Student: The target is a DUF4174 domain-containing protein from Vibrio inusitatus.

Target sequence: MASMKNGKEINSLSDFKWNYRVILINQLHSDIDFQNVLNTMSSEISERHIAWFLLTEGDVISNLNVRLSNDIQLQMQNTTASSNVVLIGKDGGIKMKLDELDLPAIFREIDSMPMRQAEMNNQLL

Starting minibinder: SSRRRLRRILRAFRRLKRAKGLSLREKVRIVKSIQEAFYLLIEDVWKGEASKEEKKRLYKGWSAFMKFKRRLEKDNGIPFIAV

Tutor: Every structure and effect on binding here is computed, not measured.

Student: Is predicted binding diminished in the E43R/A82R mutant?

Tutor: Yes, greatly. Binder Glu43 rests against target Met115, and binder Ala82 grazes target Lys8. With both arginines, no reliable pose emerges. Positive charge near that lysine may be unwelcome, but either mutation could be responsible.

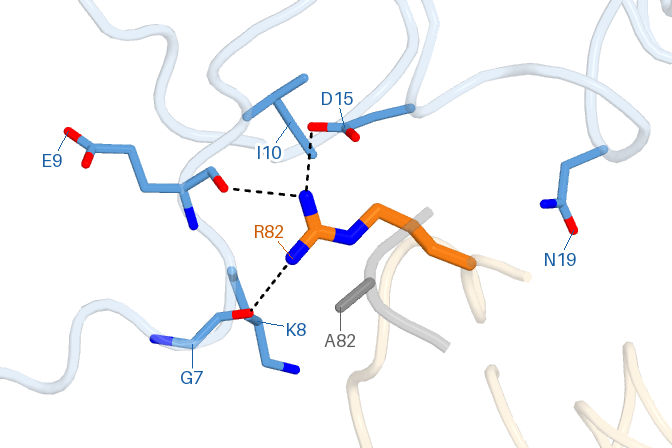
A82R near target Lys8 and Ile10, with the old side chain gray, the new one orange and target residues blue. In every panel, a dashed line is a polar contact in that particular model; a bond that most other predictions lack is treated as absent in the text.

Student: Is K55M/K56L predicted to improve on the working design?

Tutor: No, it is a step backward. Neither lysine, in the binder's third helix, steadily touches the target, so lost contacts cannot explain why the mutant's placement becomes uncertain.

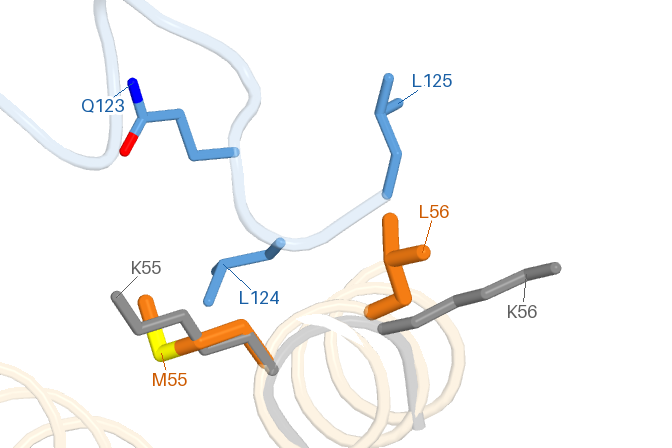
K55M and K56L, overlaid on the earlier pose, with target Gln123, Leu124 and Leu125.

Student: Consider K56M/F80Y. Does it raise, lower or preserve predicted binding?

Tutor: It lowers it sharply, leaving no dependable pose. Binder Lys56 and the loop residue Phe80 both lack lasting target contacts, so the cause is unclear.

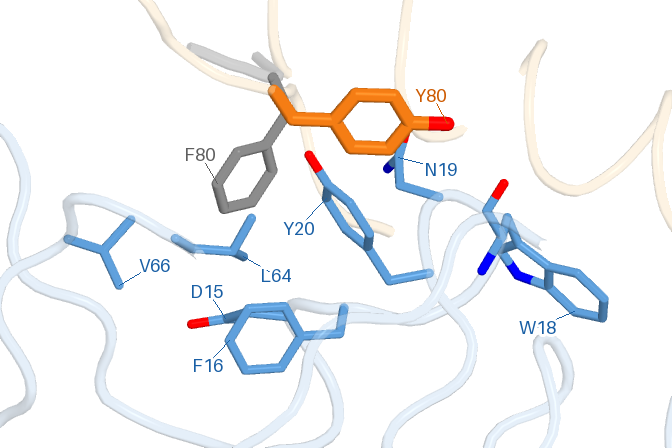
F80Y, overlaid on the earlier pose, with target Phe16, Asn19 and Tyr20.

Student: Does Y39R/K69E diminish expected binding?

Tutor: Yes, severely. Tyr39, in the binder's second helix, packs against target Trp18 and Met115, while binder Lys69 hydrogen-bonds to target Asn19. The mutant has no convincing pose. Losing an aromatic ring between two hydrophobic partners could explain that, as could replacing a hydrogen-bond donor with a shorter, acidic side chain.

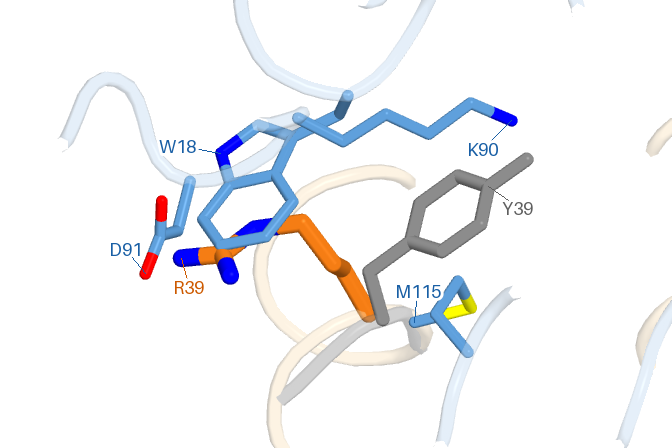
Y39R, overlaid on the earlier pose, with target Trp18, Lys90 and Met115.

Student: Would F80N/V83N be a predicted improvement?

Tutor: No, a large step backward, with no settled pose. Both mutations make the binder's terminal loop more polar, but neither original residue holds a steady target contact to account for the drop.

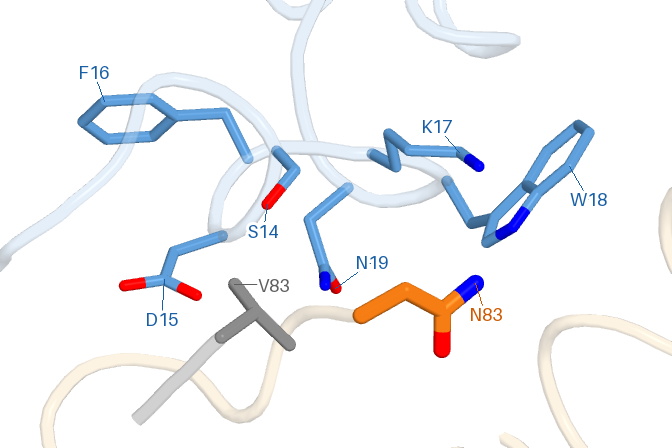
V83N, overlaid on the earlier pose, with target Asp15, Phe16 and Trp18.

Student: Take K47N/K55T. Does modelled binding rise, fall or hold?

Tutor: It falls, and the pose becomes uncertain. Neither binder lysine consistently reaches the target. Asparagine and threonine favor helices less than lysine does, so the cost might lie in the binder's own fold.

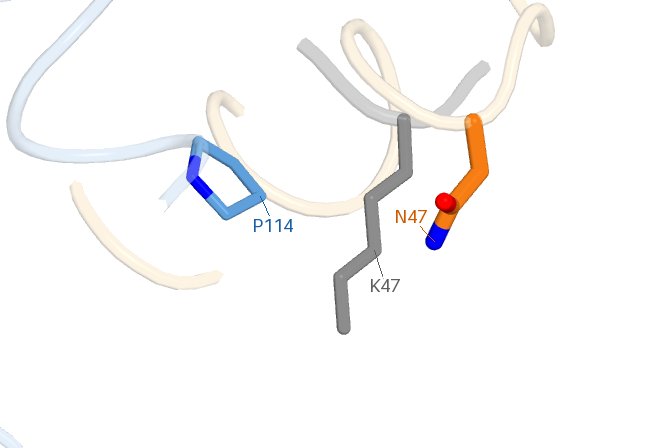
K47N with target Pro114.

Student: Is computed binding diminished by E36W/F80H?

Tutor: Yes, greatly. Binder Glu36 lies against target Trp18, whereas binder Phe80 has no regular partner. The mutant finds no reliable pose. Tryptophan may be too bulky beside the target's own ring, though the histidine could also contribute.

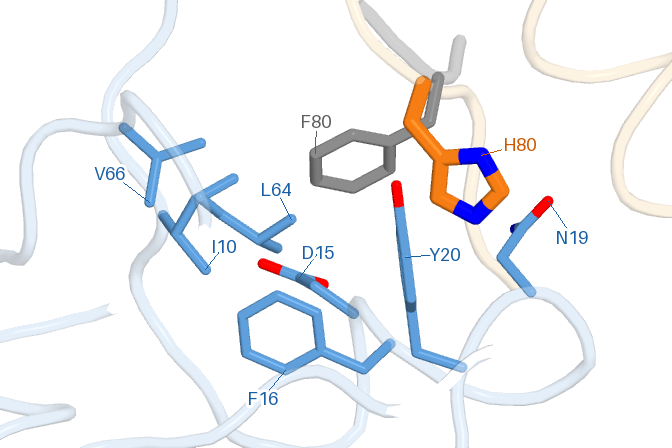
F80H, overlaid on the earlier pose, with target Phe16, Asn19 and Tyr20.

Student: Is E43Y/F80M predicted to beat the working design?

Tutor: Yes, it is an improvement. Binder Tyr43 keeps glutamate's contact with target Met115 and adds target Pro114, a good partner for a ring. Binder Met80 just brushes target Asn19. Elsewhere, binder Glu36 gains a hydrogen bond to target Trp18, and binder Ile78 and Ile81 pick up target Asn6 and Ile10, respectively. The credit cannot be divided, and both mutations carry forward.

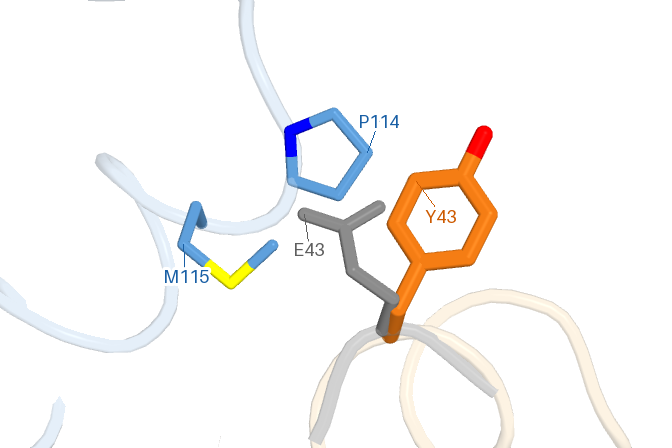
E43Y with target Pro114 and Met115.

Student: Consider E36Q/I81E. Does it raise, lower or preserve expected binding?

Tutor: It lowers it steeply, and no trustworthy pose remains. Binder Glu36 packs on and hydrogen-bonds to target Trp18, while binder Ile81 covers target Ile10, Phe16, Asn19 and Tyr20. A charge on that largely hydrophobic patch is plausibly costly, although neutralizing position 36 may matter too.

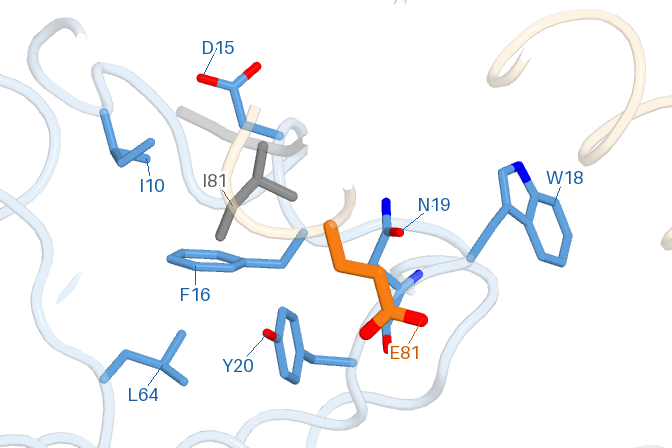
I81E, overlaid on the earlier pose, with target Ile10, Phe16 and Tyr20.

Student: Is predicted binding diminished in Q35N/W62F?

Tutor: No, it is enhanced, and this becomes the working design. Binder Asn35 keeps glutamine's hydrogen bond to the backbone of target Trp18, but gives up packing on that residue and bonding to target Asn19. Binder Trp62 only skims target Asn122, whereas Phe62 packs on target Ala118 and Glu119. The smaller ring may let that target helix sit closer: binder Tyr39 now packs on and bonds to its Glu119, and binder Ile42 reaches its Ala118. Some contacts disappear, including binder Glu36's hydrogen bond and binder Trp46's packing on target Ala118.

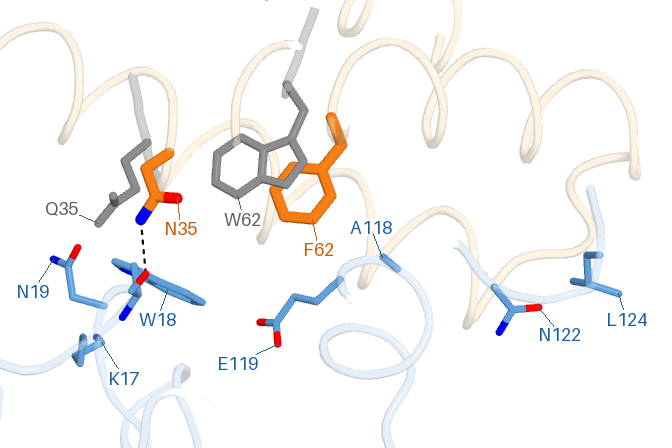
Q35N and W62F with target Trp18, Asn19, Ala118 and Glu119.

Student: Would L40F/A82P be a predicted improvement?

Tutor: No, a major setback, without a credible pose. Binder Leu40 packs against target Trp18, and binder Ala82 now shares a backbone hydrogen bond with target Lys8. Phenylalanine may crowd the tryptophan, while proline restricts the loop and lacks a backbone NH to donate.

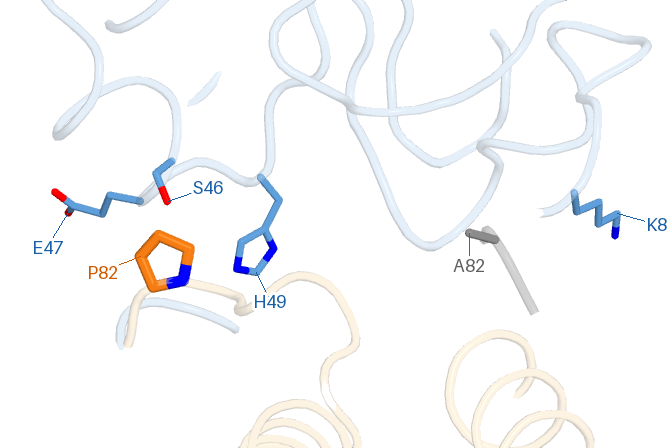
A82P, overlaid on the earlier pose, with target Lys8 and His49.

Student: What about Y43D/M66R: is modelled binding raised, lowered or preserved?

Tutor: Raised, so both mutations stay. Binder Asp43 touches target Met115 just as tyrosine does, suggesting a ring is unnecessary there. Binder Met66 scarcely reaches target His49, but Arg66 lies along target Glu119 and hydrogen-bonds to its backbone. A long, positive side chain suits an acidic neighbor, though its effect is not isolated.

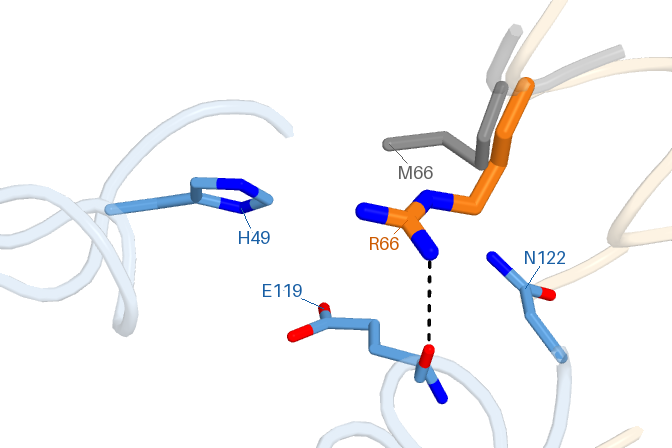
M66R with target His49, Glu119 and Asn122.

Student: Does Y59L/I81L diminish expected binding?

Tutor: No, it enhances it, giving a new working design. Binder Leu59 retains tyrosine's contact with target Ala118 but drops target Asn121. Binder Leu81 loses isoleucine's hold on target Ile10, Phe16 and Tyr20. The pose shifts, however, and binder Val83 settles onto target Ile10, Asp15 and Phe16, while binder Trp46 leaves target Gln117. The hydrophobic patch apparently accepts cover from a different loop residue.

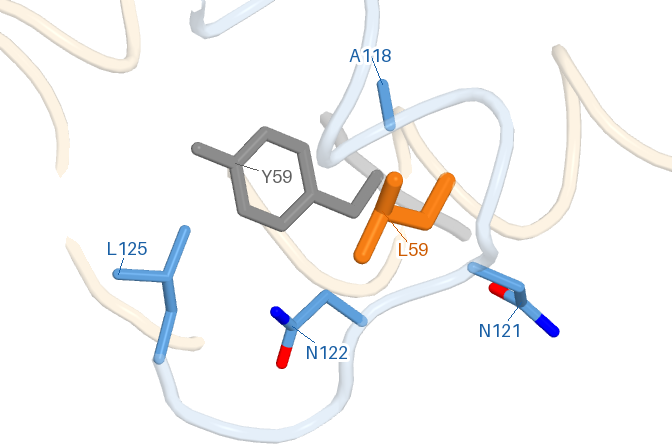
Y59L with target Ala118 and Asn121.

Student: Is F68Y/M80A predicted to be an improvement?

Tutor: No, a step backward. Binder position 68 has no steady target contact with either ring. Binder Met80 by now spans target Asn19, Tyr20 and His49, while alanine reaches only the tyrosine. The pose moves, and binder Val83 loses target Asp15, Phe16 and Tyr20. Methionine's length may help anchor the loop.

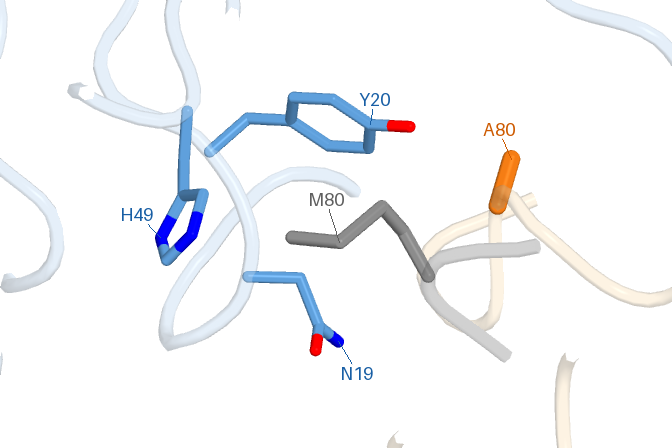
M80A with target Asn19, Tyr20 and His49.

Student: Consider N35G/I42F. Does it raise, lower or preserve computed binding?

Tutor: It lowers it drastically, leaving the placement unresolved. Binder Asn35 bonds to the backbone of target Trp18, and binder Ile42 fits against target Pro114 and Ala118. Glycine removes the bonding side chain and may loosen the helix, while phenylalanine may not fit.

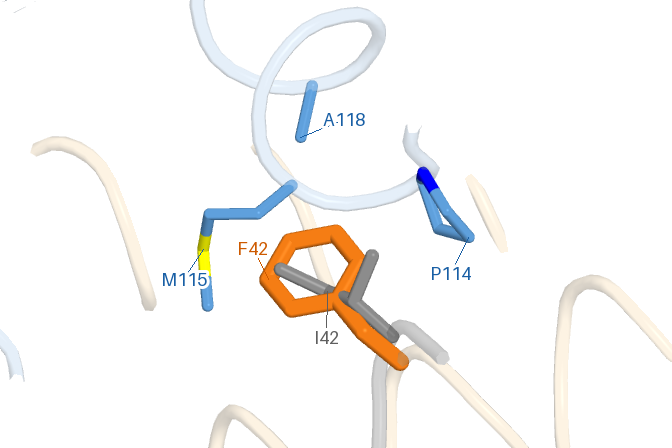
I42F with target Pro114, Met115 and Ala118.

Student: Is predicted binding diminished in R25N/L40A?

Tutor: Yes, greatly. Binder position 25 makes no lasting target contact either way, but shortening binder Leu40 removes its packing on target Trp18, the likelier cause. In the shifted pose, binder Leu81 gains target Phe16 and Tyr20, while binder Val83 loses target Ile10, Asp15 and Phe16.

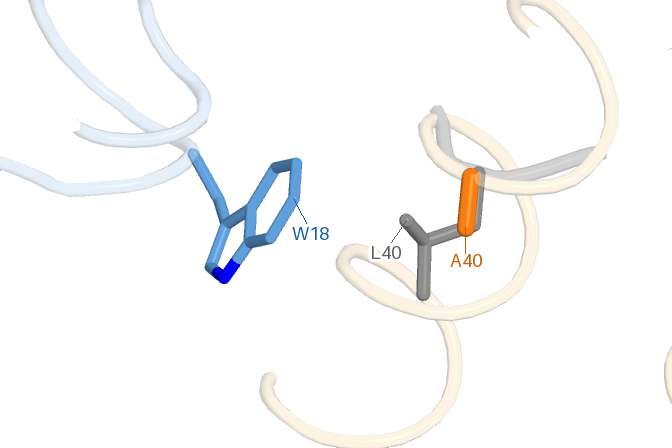
L40A with target Trp18.

Student: Would I42W/L59F be a predicted improvement on the working design?

Tutor: No, a large step backward, with no reliable pose. Binder Ile42 and Leu59 both meet target Ala118, and the isoleucine also touches target Pro114. Since an earlier design accommodates tyrosine at 59, crowding at 42 seems more likely, though unproven.

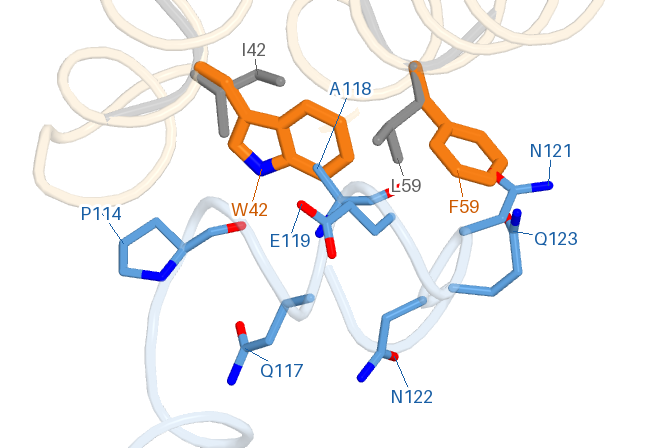
I42W and L59F, overlaid on the earlier pose, with target Pro114, Ala118 and Glu119.

Student: Which design comes out best overall?

Tutor: The one carrying Q35N, E43D, Y59L, W62F, M66R, F80M and I81L. Its predicted binding is far better than the starting design's, with a confidently modelled interface.

Its sequence: SSRRRLRRILRAFRRLKRAKGLSLREKVRIVKSINEAFYLLIDDVWKGEASKEEKKRLLKGFSAFRKFKRRLEKDNGIPMLAV

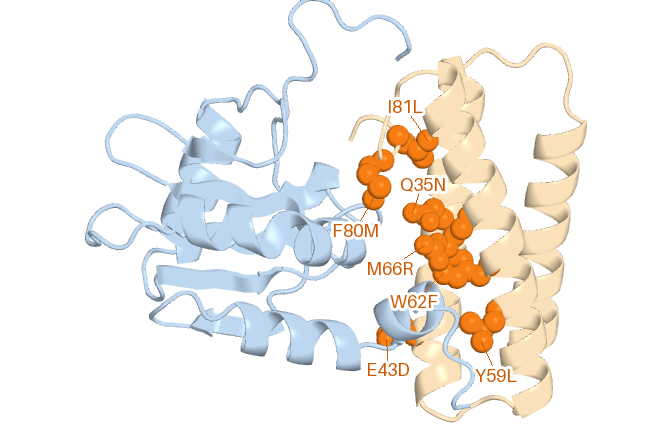
The final complex, with the target pale blue, the binder pale orange and side chains that differ from the start as orange spheres.

Student: What does this target want from a binder?

Tutor: The mutations come in pairs, so individual preferences are inferences. Around target Trp18, the predictions favor an amide at binder position 35 to bond with the backbone, plus Glu36, Tyr39 and a medium-sized Leu40 for packing. Binder Tyr39 also reaches target Met115 and hydrogen-bonds to target Lys90 and Glu119, while binder Lys69 bonds to target Asn19.

Along the target helix from Pro114 to Glu119, they favor binder Ile42, Trp46, Leu59 and Phe62 for hydrophobic packing, with Arg66 as a hydrogen-bond donor. Binder position 43 accepts an acid or tyrosine. In the loop, flexible Met80 and compact Val83 cover the target patch around Ile10, Phe16 and Tyr20.

In the binder, the predictions argue against large rings at 36, 40 or 42, shrinking 40 or 80 to alanine, glycine at 35, arginine at 39 or 43, acids at 69 or 81, and proline or arginine at 82. Even replacing lysines with no steady target contact can cost predicted binding.